# Mutating a minibinder against an ester cyclase

The target is an ester cyclase from Intrasporangiaceae, possibly one domain of the protein.

Target sequence: MDAQRNRQNTLDAITAFNAGDLDRYLASYAPDAVIHGLPEHLGANLAGHREFLTSMRAALPDVTSSVEDIVASGDLVATRHTYRGTHEGTLHGARPTGRVLEWRAMTFRRFNDEGLATERWIVSDDLALLRQLGQVGAGSTVSAPAR

Starting binder: SEELTVEELRAITIEKMLAFSAENARVIAQAIASGGGEGAPSAEEVERISREKQRTADRLFDMLARAVEREERAS

Structure prediction before any mutation:
């Protein structure tokens, strides 16, 4: 019962993300939510999450997340995602390449009794992004990124 | 017995995800510091790390999904 609501609330949040509706997306979290997996210079909180997502959207204006799998049990929802977007701004120090980038991620959300997420973890295949940006290994064609 | 519960898998997966996040940060920092030149992680090394992380994450997700199914049947 709570698991089905939490599953649906997760899907609704992803719909908001895909629509570019950051306020609606962030409203899916409790005000004091802990957001793991953000860059260290950002707070592990909604303000940090907002800043991270704003930067991502600036770099990938058309970014979307497609849900590949979702499971829910008790207060936990786990999702597997495929992100896709066109590289039109600076991302991980790489100047825009114009390429369509695609990478996978897995997330967990823990919910309170009100149906708001209180904690979120993510594992992204950031290394796949780095390869697509040409920033790893011998033979890379991308110049040193601006610092 | 030998099958992990949803609660145990949640705890294990959270632990592994935090470890993956730390490893991701290290590899990305190394790539940025090298500017893609000498000292950058090789394409082979990046691929190996990426495959291992993805396989582990997928395995844990599949185990979690099976544990959820077991709980649904038991209820």
């Amino acid at each position: 019962m709570d698991a089905q609501r939490n599953r649906q609330n997760t899907l609704d949040a992803i719909t908001a993300f895909n629509a570019g509706d950051l306020d609606r997306y962030l409203a899916s979290y409790a005000p004091d939510a802990v957001i793991h997996g953000l860059p260290e210079h950002l707070g592990a909180n909604l303000a940090g999450h907002r800043e991270f997502l704003t930067s991502m959207r600036a770099a990938l204006p058309d970014v979307t997340s497609s849900v590949e799998d979702i499971v829910a049990s008790g207060d936990l929802v786990a999702t597997r995602h495929t992100y896709r977007g066109t590289h039109e701004g600076t991302l991980h120090g790489a100047r825009p390449t114009g390429r369509v980038l695609e990478w996978r991620a897995m997330t967990f959300r823990r919910f309170n009794d009100e149906g708001l997420a209180t904690e979120r973890w993510i594992v992204s295949d950031d290394l796949a992004l780095l390869r697509q940006l040409g920033q790893v290994g011998a033979g890379s064609t991308v110049s040193a990124p601006a610092r | 017995s030998e099958e992990l519960t949803v609660e145990e898998l949640r705890a294990i997966t959270i632990e592994k995800m935090l470890a993956f996040s730390a490893e991701n940060a290290r590899v990305i920092a190394q790539a940025i510091a090298s500017g893609g030149g000498e000292g950058a992680p090789s394409a082979e090394e990046v691929e190996r790390i990426s495959r291992e992380k993805q396989r582990t994450a997928d395995r844990l997700f599949d185990m979690l999904a099976r544990a959820v199914e077991r709980e649904e049947r038991a209820s």

Every structure and every verdict on binding here comes from computation, not from experiment.

1. The starting binder, our first incumbent, receives M17I/D62Y/V68L and is predicted to bind far worse. Originally, M17 lies against target M106, F108 and W121 through V123, D62 forms a salt bridge with target R80, and V68 meets target S73. The variant cannot be placed reliably, so its contacts are unknown. Shorter, branched isoleucine may fit the hydrophobic patch less well than flexible methionine.

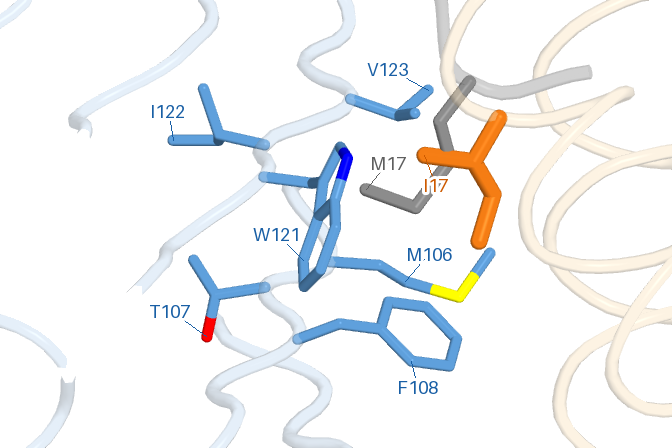
M17I beside target M106, F108 and W121, with the old side chain gray, the new one orange and target residues blue. These views use one predicted model apiece and draw its polar contacts as dashes; the text goes by what most predictions agree on, which may be fewer bonds.

2. With G36L/S50Y/D58Q, predicted affinity decreases sharply. In the incumbent, S50 hydrogen-bonds to target D125, D58 pairs with target R80, and loop residue G36 only grazes the target. Again no dependable binding mode emerges. Crowding by tyrosine and loss of the aspartate's charge are plausible causes.

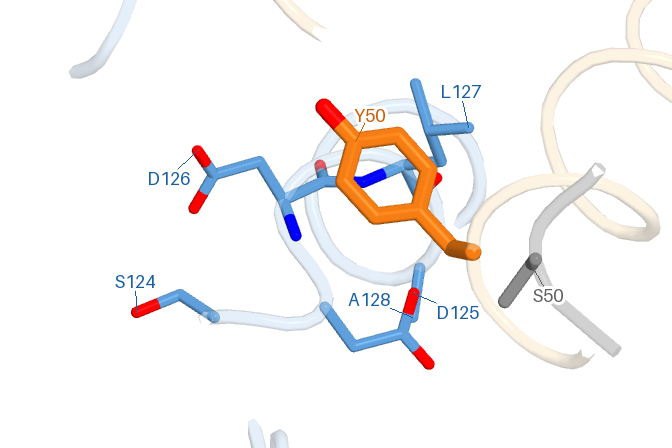
S50Y near target D125 and L127, with the variant superimposed on the earlier pose.

3. I14E/F61W leaves predicted affinity about the same, and the incumbent stays. E14 remains against target W121 and adds a hydrogen bond to it, while W61 covers the same target strands as F61. Binder E7 gains a salt bridge to target R110 as binder D62 loses its bridge to target R80, so gains and losses may cancel.

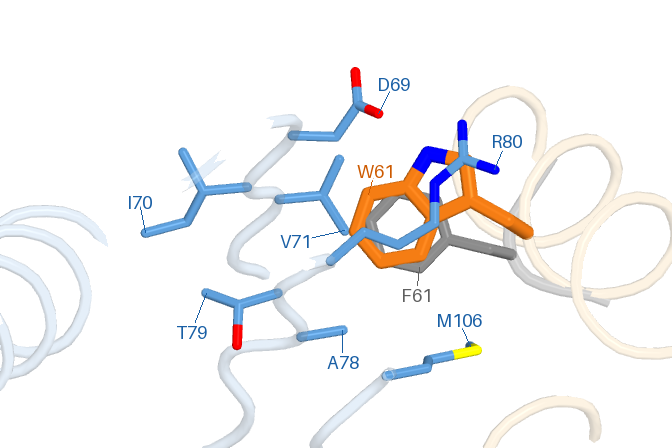
F61W among target D69, V71, A78, R80 and M106.

4. I32V/Q54I is predicted to bind better and becomes the incumbent. V32 rests on target H92 and I54 on target D125, where their predecessors made only glancing contact. Binder L18 also gains contact with target H36. Closer packing probably explains the improvement, though neither mutation can be credited alone.

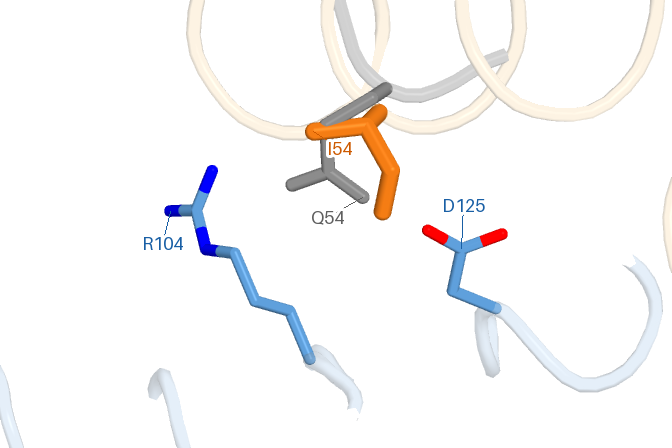
Q54I beside target R104 and D125.

5. I14P/I54Q brings a large decrease in predicted affinity. P14 retains target W121 but loses target F108, and binder M17 loses target M106 and T107. New hydrogen bonds, from P14's backbone to target W121 and from Q54 to the backbone of target S124, do not compensate. Proline lacks an amide hydrogen and may distort the first helix.

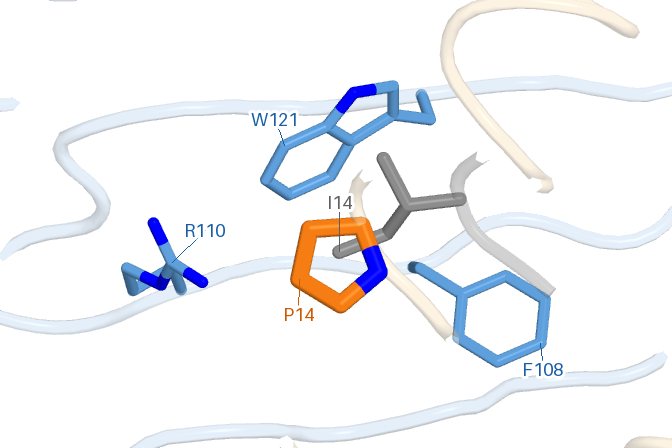
I14P beside target F108, R110 and W121.

6. The F61Y/V68M variant is predicted to bind worse. Y61 adds hydrogen bonds to target D69 and the backbone of target A78, trading contact with target V71 for F108. M68 reaches more of the target than valine did. These gains do not explain the result, although binder I14 loses target F108, and burying a hydroxyl may be costly.

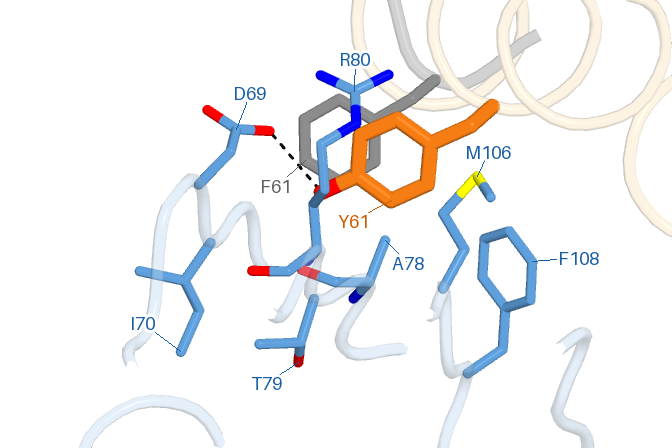
F61Y among target D69, A78, R80 and F108.

7. Predicted affinity decreases greatly with I14L/E47K/D58A. L14 keeps isoleucine's partners, target F108 and W121. However, K47 loses the salt bridge to target R131, and A58 loses those to target R80 and R104. Removing acids that face arginines is the likeliest cause.

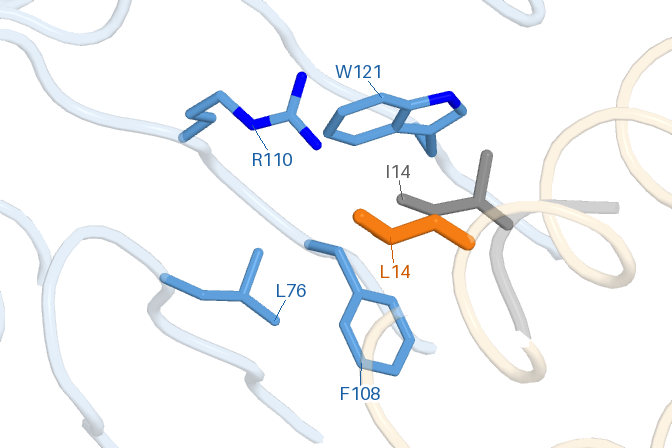
I14L beside target L76, F108, R110 and W121.

8. T13F/I14M/F61W is predicted to bind worse. F13 extends to target M106 and M14 to target V123, but the binder shifts. Binder residues 17 and 61 both lose target M106, and binder R10 loses its salt bridge to target D75. The larger rings may together be too bulky for this surface.

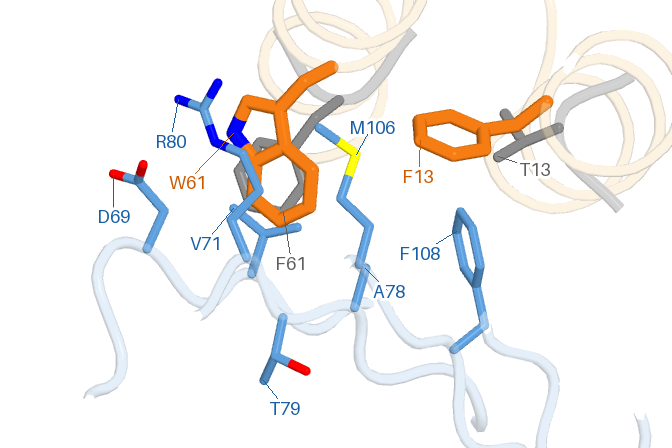
F61W and T13F near target V71, R80, M106 and F108.

9. After V32S/A43I, predicted affinity decreases. Small, polar S32 gives up valine's packing against target H92, while I43, like alanine, merely brushes the target. The binder moves, and its V27 loses target L127. A useful hydrophobic contact seems to be exchanged for bulk that finds no partner.

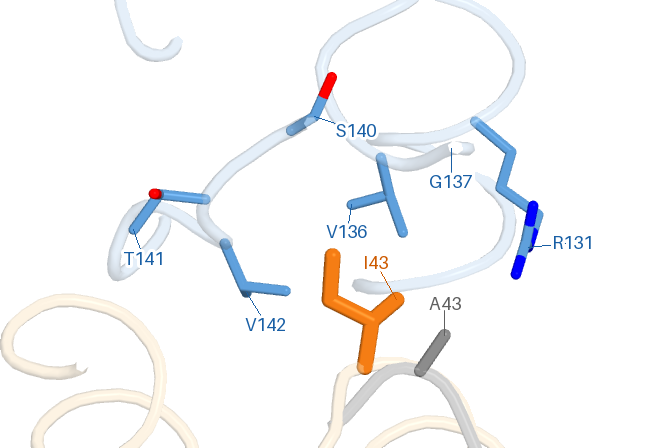
A43I near target R131, V136 and G137, with the old binder superimposed on the new pose.

10. N24H/K53E/F61L is predicted to bind much worse. H24 hydrogen-bonds to the backbone of target S124 but loses asparagine's contacts with target D126 and L127. E53 loses lysine's bond to that same backbone and loosens from target V123. L61 no longer reaches target D69, V71 or M106, suggesting that leucine underfills the site.

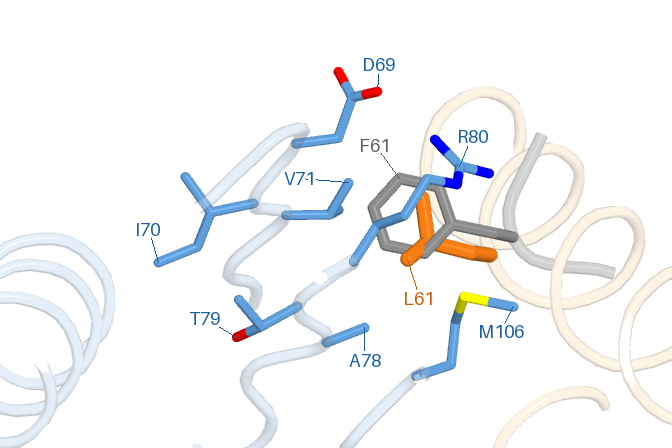
F61L among target D69, V71, A78, R80 and M106.

11. With R10L/F20V/L64D, predicted affinity decreases steeply. L10 keeps target L76 but cannot form arginine's salt bridge to target D75. V20 loses target V123, D64 loses target F108, and the binder shifts, with M17 giving up several partners. A carboxylate beside the hydrophobic target F108 is probably unfavorable, but all three mutations remove contacts.

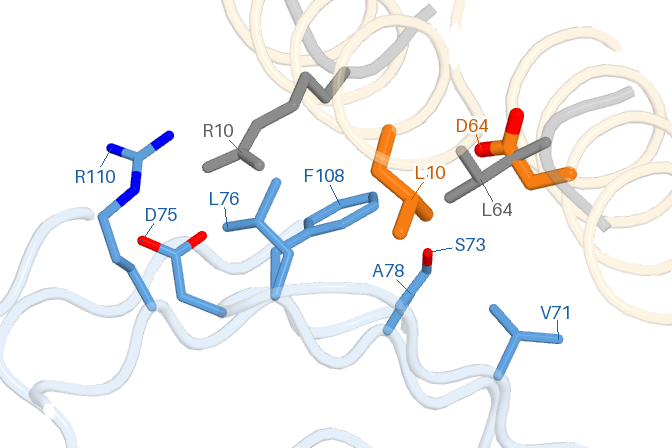
R10L and L64D near target D75, L76, F108 and R110.

12. The P41L/K53Q/F61M variant is predicted to bind worse. L41 loses the backbone hydrogen bond to target G137, and Q53 loses lysine's bond to the backbone of target S124. M61 lacks phenylalanine's contacts with target V71 and M106, so a flexible chain may be a poor substitute for the flat ring.

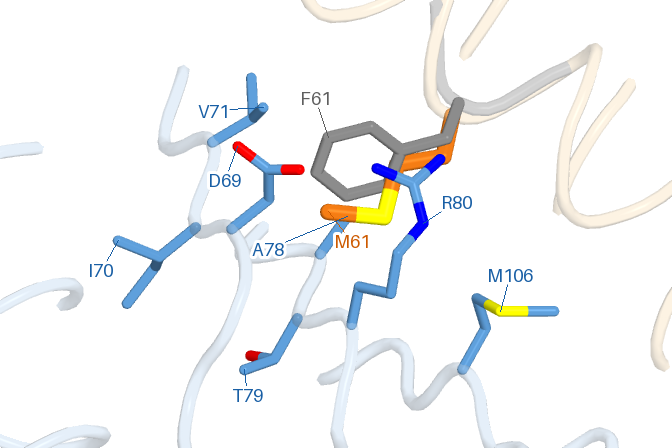
F61M among target D69, V71, A78, R80 and M106.

13. V6S/A31S/A43E is predicted to bind about as well as the incumbent and is not kept. S6 gains a hydrogen bond to target S73, and E43 gains a salt bridge to target R131 and packing against target V136. These may be offset as S31 loosens from target L130 and binder R10 loses its bridge to target D75.

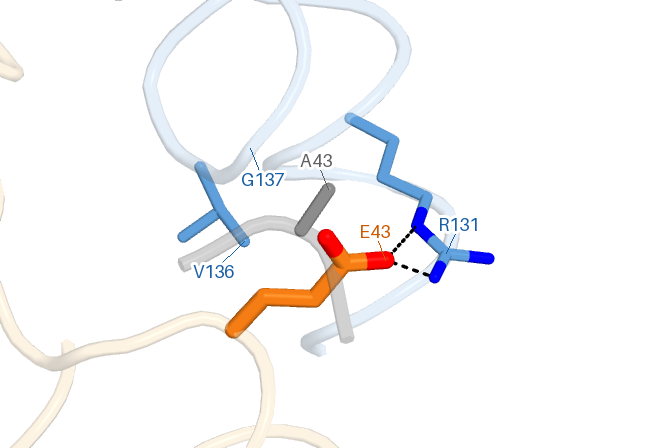
A43E beside target R131, V136 and G137.

14. Predicted affinity increases with S42T/A43D/D62S, which becomes the incumbent. Where alanine hardly made contact, D43 forms a salt bridge with target R131 and lies against target V136. Binder V46 and E47 also pack against that arginine. T42 remains peripheral, and S62 gives up the bridge to target R80. The gains around target R131 appear to outweigh that loss.

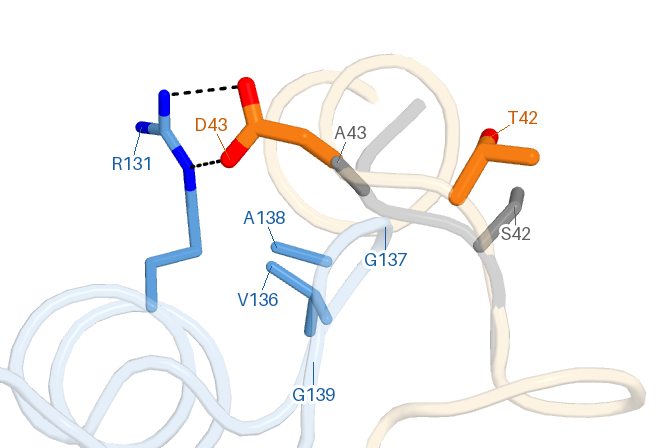
A43D and S42T near target R131, V136 and G137.

15. M17F/G35T/A57G is predicted to bind worse. F17 keeps all of methionine's partners, and T35, like glycine, only skims target Q135. G57 loses alanine's packing against target M106, which binder F61 also loses. Glycine may leave a gap and destabilize the second helix, though a poorer fit of F17 is also possible.

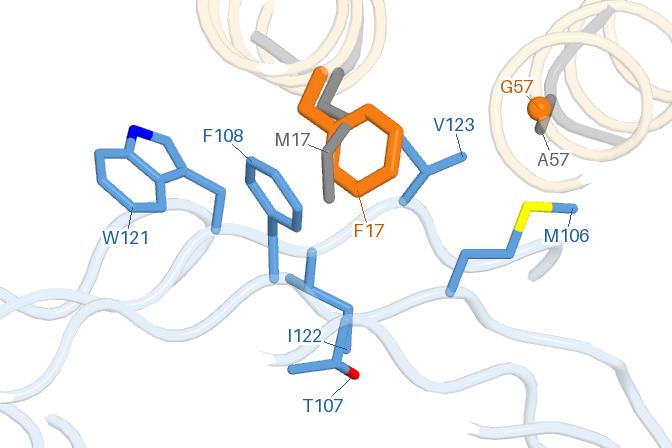
M17F and A57G near target M106, F108, W121 and V123.

16. P41L/V46W/F61R produces a large decrease in predicted affinity. L41 again loses the backbone bond to target G137, and W46 keeps target L127 but loses R131 and V136 as the binder shifts. R61 forms a salt bridge with target D69, yet abandons most of the ring's packing and lies near target R80, which probably repels it.

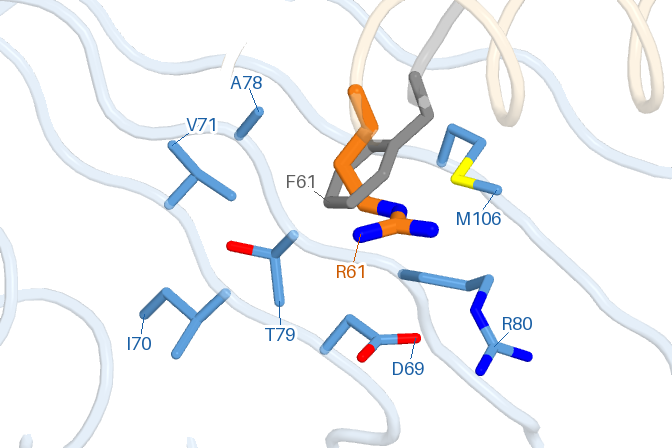
F61R among target D69, V71, R80 and M106.

17. I49Y/I54V is predicted to bind far worse. Y49 still meets target L127, and V54 still meets target R104 and D125. Elsewhere, binder E47 stops packing against target R131, while binder K53 gains contacts with target V123 and S124. The contacts do not account for so large a change.

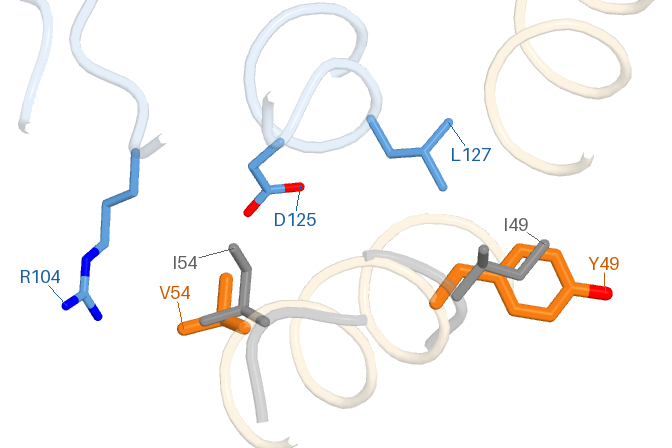
I54V and I49Y beside target R104, D125 and L127.

18. With I28V/A57L/S62D, predicted affinity increases, and the variant becomes the incumbent. V28 keeps target H92 and L130 while releasing target D126. L57 spans target M106 and V123, where alanine reached only the former, and D62 restores the salt bridge to target R80. Fuller hydrophobic packing and the recovered charge pair may both contribute.

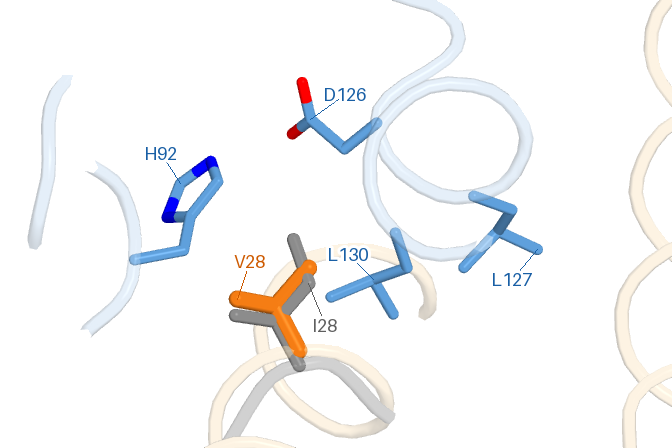
I28V beside target H92, D126, L127 and L130.

19. The G35I/P41V variant is predicted to bind worse. I35 remains at the fringe of target Q135, and V41 preserves the backbone bond to target G137. The losses lie elsewhere: binder V28, A31 and V46 lose target H92, L130 and R131, respectively. Glycine and proline may shape the loop so that the neighboring helices seat well.

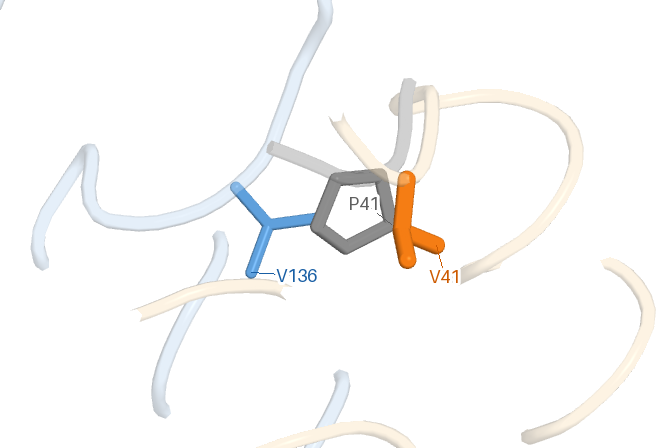
P41V beside target V136.

The best design is the incumbent from trial 18, which is predicted to bind far better than the start and has a confidently modelled interface. It carries I28V/I32V/S42T/A43D/Q54I/A57L, with position 62 back at its original aspartate.

Final sequence: SEELTVEELRAITIEKMLAFSAENARVVAQAVASGGGEGAPTDEEVERISREKIRTLDRLFDMLARAVEREERAS

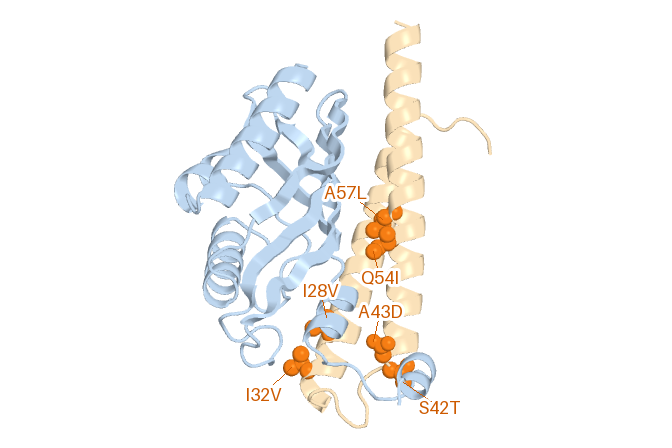
The final complex, with the target pale blue, the binder pale orange and side chains that differ from the start as orange spheres.

The predictions favor a hydrophobic binder face over the target's strands. Binder I14, M17, F20, L57 and L64 cover the patch formed by target M106, F108, W121 and V123, while phenylalanine at binder position 61 spans target V71, A78 and M106. Aliphatic side chains at binder positions 27, 28, 31, 32, 46 and 49 suit a second patch around target H92, L127 and L130, and binder I54 fits against target R104 and D125.

Around these patches, the predictions favor acids opposite arginines: binder D43 and E47 at target R131, binder D58 at target R80 and R104, and the more dispensable binder D62 at target R80. Binder R10 pairs with target D75, binder N24 and S50 supply hydrogen bonds, and the backbone of binder P41 meets target G137.

Because mutations come in groups, the cautions are inferences. The predictions disfavor proline or glycine within the helices, loss of the acids at binder positions 47 and 58, charge at 61 or 64, nonaromatic replacements for F61, and substitution of P41. Extra hydrogen bonds or bulk do not reliably raise predicted affinity when existing packing is lost.